Researcher: The target is the bacterial CRISPR-associated endoribonuclease Cas2: MGSQFIVVVYDISNDKRRTKLHNALLDHGTPVQYSVFECLLDEDGLARMKRAVGKIIRPRVDRVRYYYLCQSCLKKVEITSGVEVLSEEQVIVV

The starting nanobody is: QVQLQESGGGLVQAGGSLRLSCAASGNTLSKAIMGWYRQAPGKEREFVAAINAGGITLYADSVKGRFTISRDNAKNTVYLQMNSLKPEDTAVYYCASLLGLYWGQGTQVTVSS

Computed backbone of the complex, before any changes:
């Protein structure tokens, strides 16, 4: 009620646009893997994030997916922790 | 690596209160989404609450209005204030980050009638 947990996954072929999108998404969520953000946002925050994404992507060639996770689904998320995914800590640490 | 240490669990009578703490070491949590999960004997782990860097929260329906998640970035610590406790809140409570990428070892909460 009020806020939502959202996973944002994107596929942007242009390097400069991809970097710009990554940097913009840092205002809205936490990068957890290459091209994957986890966000906890209320309605206003979600609208702001979608607006920011829309200013950067080119819809004809770029793809962004929003996965809205319900509360009961959060417990089902599985991670193969301890693998080279943690090298993304150097990307995520900031 | 981030290490998470829970504390504050114990035995409490129904209607009572407890405050759980989750202290992080090895890295700062100021930008992370942090959460609490719980697992009762014989049941699956379930989501309890989460808080983002900006203070936006999310609660499971079963605890809404009774539990409050908060964070103190200066102490690199997340808290769960549990009020109006019920026997069904009995569980091991786990602190976690990033949808469970890092987990604490858990702290037992037992609510007696």
């Amino acid at each position: 009620m009020g806020s939502q947990f959202i996973v944002v996954v994107y596929d942007i072929s242009n390097d400069k646009r991809r970097t710009k999108l990554h940097n913009a998404l840092l205002d809205h969520g936490t990068p957890v893997q290459y091209s994957v953000f986890e966000c906890l946002l209320d309605e206003d925050g979600l609208a702001r994030m979608k607006r920011a994404v829309g200013k950067i992507i080119r819809p004809r060639v770029d793809r962004v997916r929003y996965y809205y996770l319900c509360q009961s689904c959060l417990k089902k998320v599985e991670i193969t922790s301890g693998v080279e995914v943690l090298s993304e800590e150097q990307v995520i640490v900031v | 690596q981030v290490q998470l240490q829970e504390s504050g669990g114990g035995l409490v009578q129904a209607g009572g209160s407890l405050r759980l703490s989750c202290a992080a070491s090895g890295n700062t949590l100021s930008k992370a989404i942090m959460g609490w999960y719980r697992q009762a004997p014989g049941k699956e782990r379930e989501f309890v609450a989460a808080i983002n860097a900006g203070g936006i929260t999310l609660y499971a329906d079963s605890v809404k209005g009774r539990f409050t998640i908060s964070r103190d970035n200066a102490k690199n610590t997340v808290y769960l204030q549990m009020n109006s406790l019920k026997p069904e809140d009995t569980a091991v409570y786990y602190c976690a980050s990033l949808l469970g990428l890092y987990w604490g070892q858990g702290t037992q909460v037992t609510v007696s009638s």

Modeller: Every structure and every effect on binding here is a model's prediction, with no assay behind it.

Researcher: Numbering the nanobody sequentially, what happens with serine in place of Ile33 in CDR1 and valine in place of Gly100 in CDR3?

Modeller: Predicted affinity decreases. Neither this variant nor its parent, the best design so far, docks convincingly, so contacts cannot explain why.

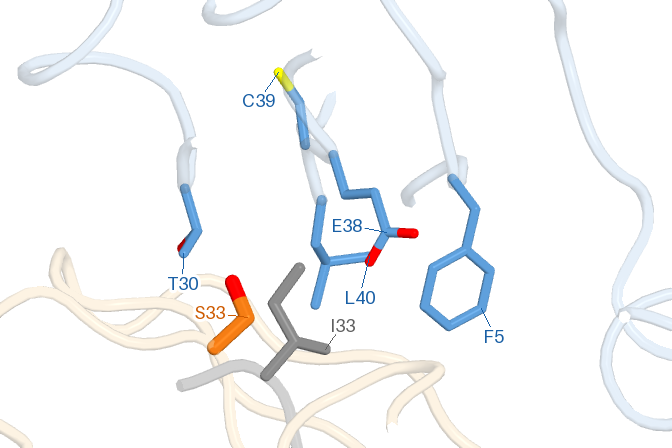
Serine in place of binder Ile33 near target Phe5, Glu38 and Leu40, with the old side chain gray, the new one orange and target residues blue. Throughout, dashed lines are the polar contacts of just the one model drawn; the text counts only contacts that most of the models share.

Researcher: What about glutamine in place of Ile33, with tyrosine in place of Gly100?

Modeller: That pair is also expected to hurt. It makes position 33 polar and position 100 bulky, but the placement is too uncertain to blame either.

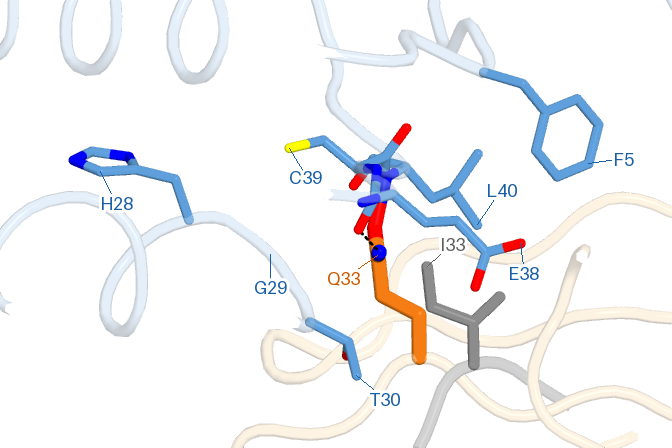
Glutamine in place of binder Ile33, with target Phe5, Thr30 and Glu38.

Researcher: Within CDR3, arginine in place of Leu98 and phenylalanine in place of Leu101?

Modeller: The prediction hardly moves, and the parent stays. Adding a charge and a ring leaves the binding mode unresolved.

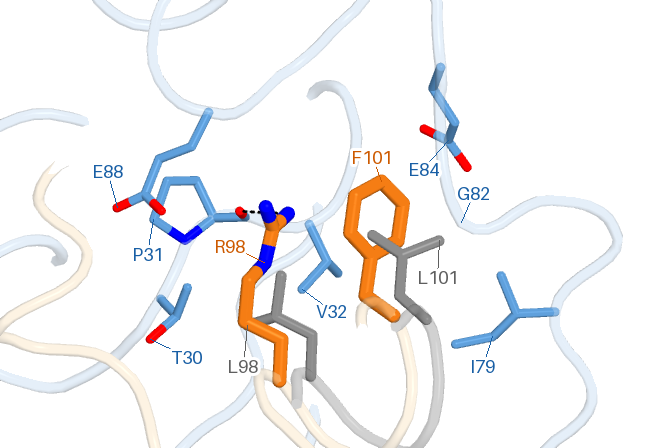
Arginine in place of binder Leu98 and phenylalanine in place of Leu101, with target Val32, Ile79 and Glu84.

Researcher: In CDR2, serine in place of Ile56 and tryptophan in place of Tyr59?

Modeller: The variant comes out behind in the prediction. One side chain shrinks and the other grows, with no dependable contacts to interpret.

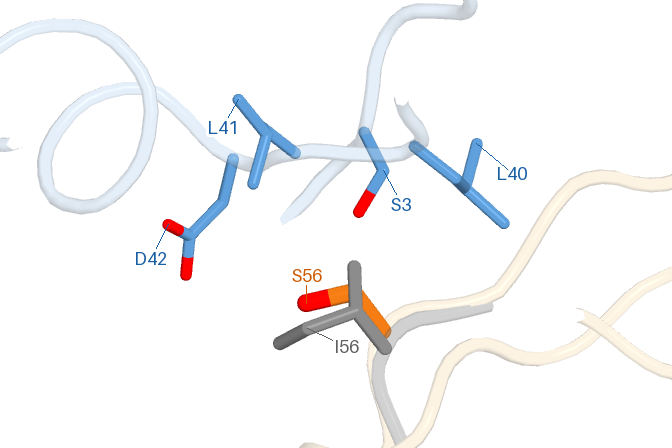
Serine in place of binder Ile56, with target Leu40, Leu41 and Asp42.

Researcher: How does leucine in place of Asn52, in CDR2, fare with serine in place of Gly100?

Modeller: The modelled interaction gets weaker. Leucine lacks asparagine's hydrogen-bonding side chain, though no reliable pose shows whether that matters.

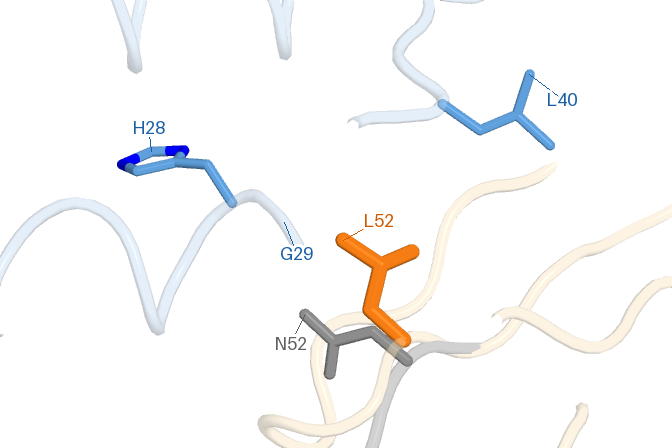
Leucine in place of binder Asn52, with target His28, Gly29 and Leu40, and the old binder overlaid on the new pose.

Researcher: Glutamate in place of Ile33, and tyrosine in place of Leu99 in CDR3?

Modeller: This is inferior by the score. Two aliphatic side chains give way to an acid and a phenol, and the docking remains uncertain.

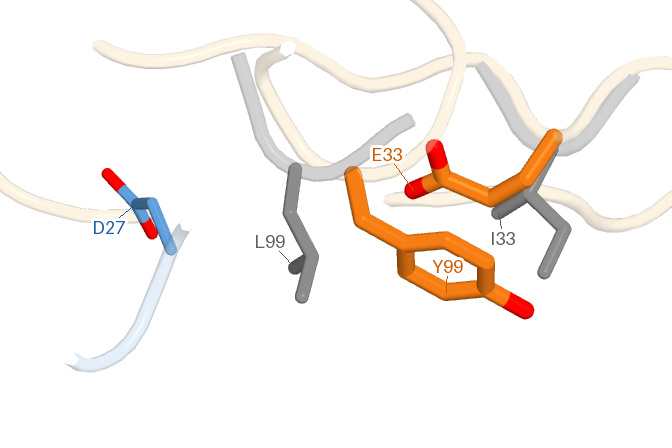
Glutamate in place of binder Ile33 and tyrosine in place of Leu99, with target Asp27, and the old binder overlaid on the new pose.

Researcher: And tyrosine in place of Ile33, with phenylalanine in place of Leu99?

Modeller: Predicted affinity decreases. Larger rings don't help as a pair, and there is no trustworthy geometry to say why.

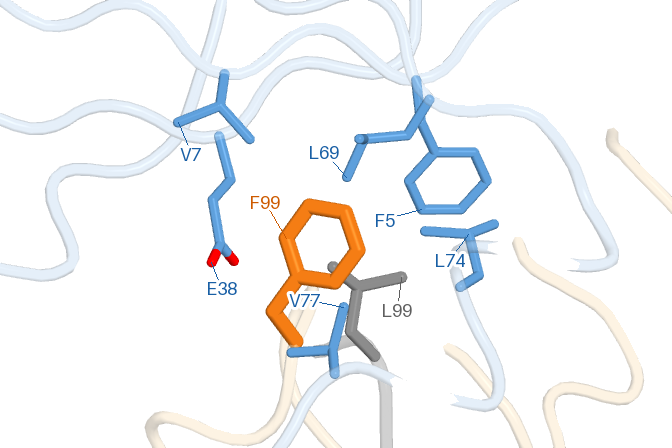
Phenylalanine in place of binder Leu99, with target Phe5, Glu38 and Val77.

Researcher: What does proline in place of Leu98 do, alongside histidine in place of Tyr102 in CDR3?

Modeller: The result is roughly level with the parent, which is retained. Pro98 only grazes target Val32 and Glu38, and His102 finds no lasting partner.

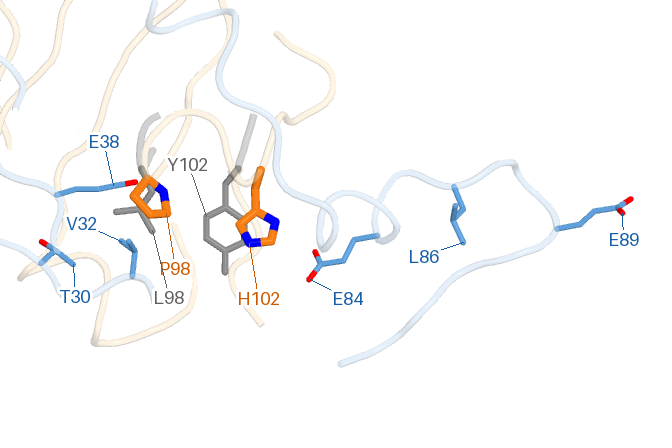
Proline in place of binder Leu98 and histidine in place of Tyr102, with target Val32, Glu38 and Leu86.

Researcher: Proline in place of Ala50 in CDR2, plus phenylalanine in place of Tyr102?

Modeller: The combination is expected to hurt. Proline restricts the backbone and phenylalanine drops a hydroxyl, but the unsettled pose leaves the cause open.

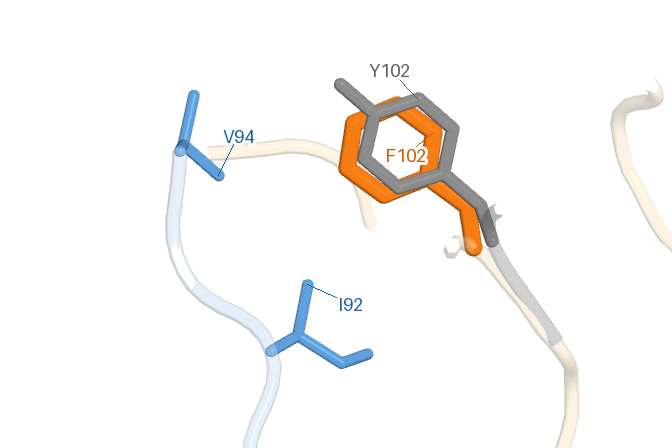
Phenylalanine in place of binder Tyr102, with target Ile92 and Val94, and the old binder overlaid on the new pose.

Researcher: How about glycine in place of Leu58 in CDR2, with aspartate in place of Gly100?

Modeller: The modelled interaction gets weaker. A hydrophobic side chain disappears and a charge arrives, again without credible contacts to compare.

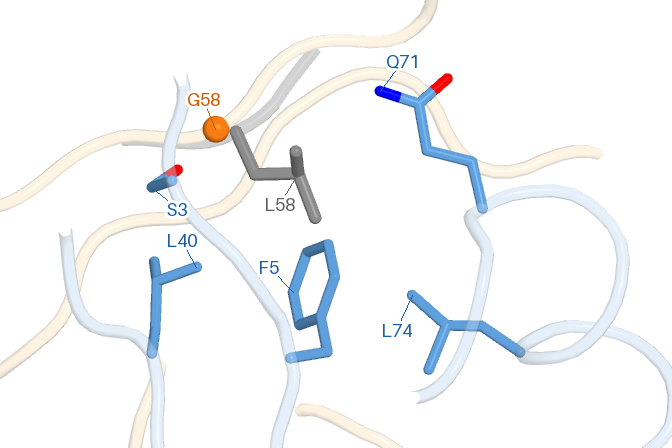
Glycine in place of binder Leu58, with target Phe5, Leu40 and Leu74.

Researcher: Threonine in place of Ile33, and isoleucine in place of Thr57 in CDR2?

Modeller: It comes out behind in the prediction, with no clear pose. Every variant replacing Ile33 has lost ground, which suggests isoleucine suits that position, although each carries a second mutation.

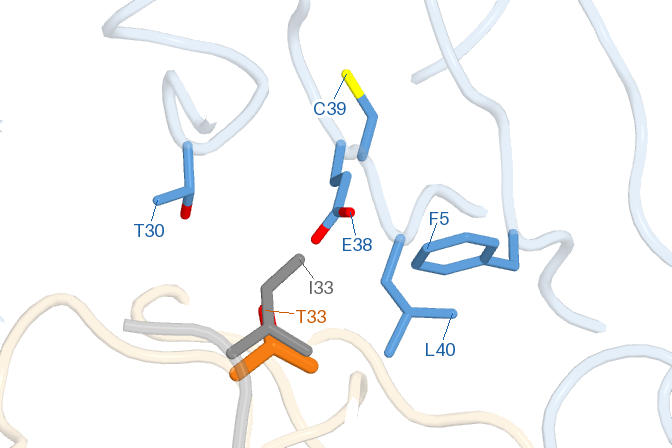
Threonine in place of binder Ile33, with target Phe5, Glu38 and Leu40.

Researcher: Lysine in place of Leu98, together with leucine in place of Tyr102?

Modeller: Predicted affinity is essentially unchanged, and the placement is still doubtful. The starting design remains the parent.

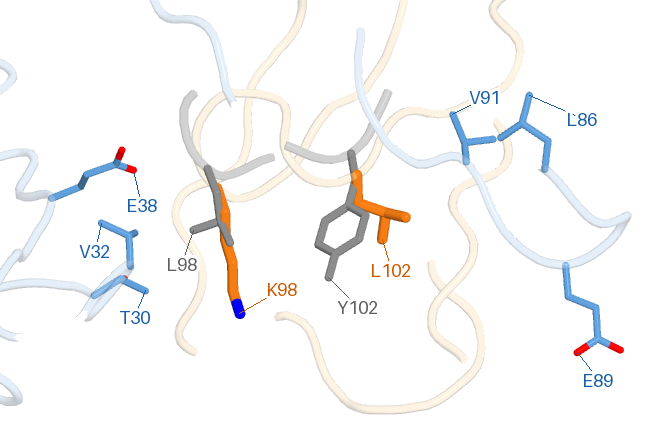
Lysine in place of binder Leu98 and leucine in place of Tyr102, with target Val32, Glu38 and Leu86.

Researcher: What comes of arginine in place of Lys31 in CDR1, with isoleucine in place of Leu98?

Modeller: Predicted affinity increases, and this becomes the parent. Defined contacts emerge where the start has none to trust. Arg31 hydrogen-bonds to the backbone of target Leu26, and its own backbone bonds to target Thr30. Ile98 rests against target Phe5.

Arginine keeps the positive charge while offering more hydrogen-bond donors, and isoleucine's branched shape may fit the aromatic ring well. Either could account for the gain; this round doesn't separate them.

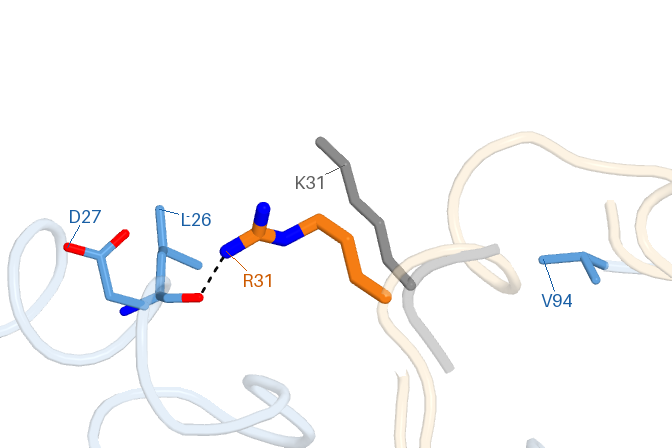
Arginine in place of binder Lys31, with target Leu26, Asp27 and Val94.

Researcher: On that parent, tryptophan in place of Asn52 and asparagine in place of Leu101?

Modeller: The modelled interaction gets much weaker, so both are dropped. In the parent, Asn52 lies against target Leu40 and hydrogen-bonds to its backbone, while Leu101 touches target Ile79 and Val83. The variant no longer has a reliable pose. Tryptophan may be too large for that close polar contact, and asparagine probably suits the hydrophobic patch poorly, but their shares are unknown.

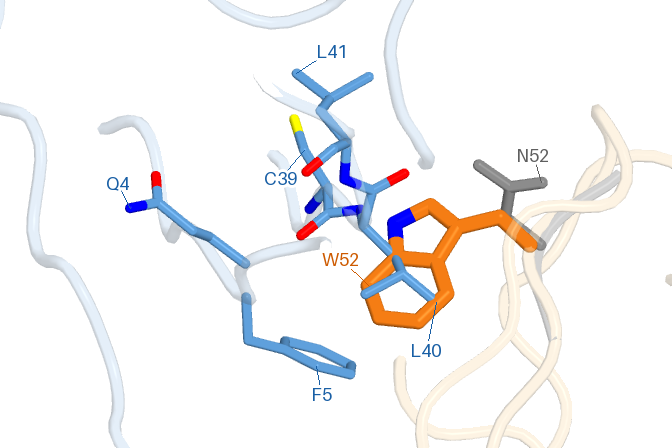
Tryptophan in place of binder Asn52, with target Phe5, Cys39 and Leu40, and the variant overlaid on the earlier design's pose.

Researcher: Tryptophan in place of Leu58, with leucine in place of Gly100?

Modeller: This is far superior by the score, and both mutations carry forward. Leu58 touches target Leu40 and Gln71. Trp58 keeps those, extends to target Ser3, Phe5, Cys70 and Leu74, and hydrogen-bonds to the Ser3 backbone. Its broad ring plausibly covers this largely nonpolar surface better, with an NH available for bonding.

Gly100 only brushes target Ile79, whereas Leu100 sits against target Val32. Elsewhere, binder Ile98 gains target Leu74, and binder Leu99 loses target Leu69. The credit belongs to the pair. The earlier losses involving position 100 come with other mutations on a poorly docked parent, so they don't show that it needs glycine.

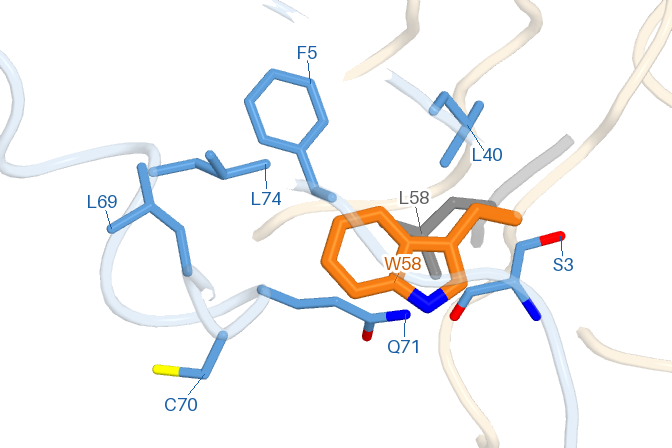
Tryptophan in place of binder Leu58, with target Ser3, Phe5, Leu40, Gln71 and Leu74.

Researcher: And serine in place of Asn27 in CDR1, with leucine in place of Ile56?

Modeller: The pair comes out ahead in the prediction and is kept. Position 27 has no persistent target contact before or after. Ile56 touches target Leu41, while Leu56 also reaches target Leu40 and Asp42. Branching farther from the backbone may let leucine spread along that stretch, though an indirect effect of Ser27 cannot be excluded.

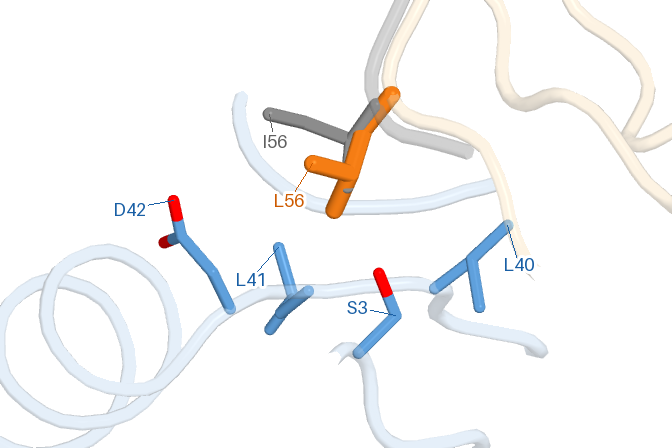
Leucine in place of binder Ile56, with target Leu40, Leu41 and Asp42.

Researcher: Which design is best overall?

Modeller: That one, carrying Ser27, Arg31, Leu56, Trp58, Ile98 and Leu100. Its predicted affinity is far above the start's, with moderate confidence in the interface: QVQLQESGGGLVQAGGSLRLSCAASGSTLSRAIMGWYRQAPGKEREFVAAINAGGLTWYADSVKGRFTISRDNAKNTVYLQMNSLKPEDTAVYYCASILLLYWGQGTQVTVSS

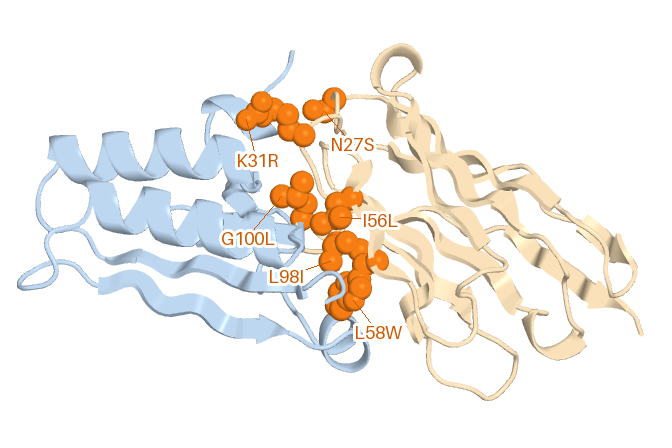
The final complex, with the target pale blue, the binder pale orange and side chains that differ from the start as orange spheres.

Researcher: What does this target want from a binder?

Modeller: The predictions favor hydrophobic coverage of target Phe5, Leu40 and Leu74, supplied by a large aromatic at binder position 58, aliphatic Ile33, Ile98 and Leu99, and framework Phe47. Leucines at binder positions 56, 100 and 101 extend that coverage to target Leu41, Val32 and Ile79, respectively.

They also favor polar anchors: binder Arg31 and Asn52 bonding to the target backbone, and framework Glu44 forming a salt bridge with target Lys75. The binder's backbone adds hydrogen bonds from positions 33 and 99 to target Glu38, from 57 to target Ser3, and from 59 to target Gln71.

With the caution that all mutations come in pairs, the predictions argue against replacing binder Ile33 with polar or aromatic residues, putting rings at 99, stripping the side chain from 58, or combining bulk at 52 with a polar residue at 101.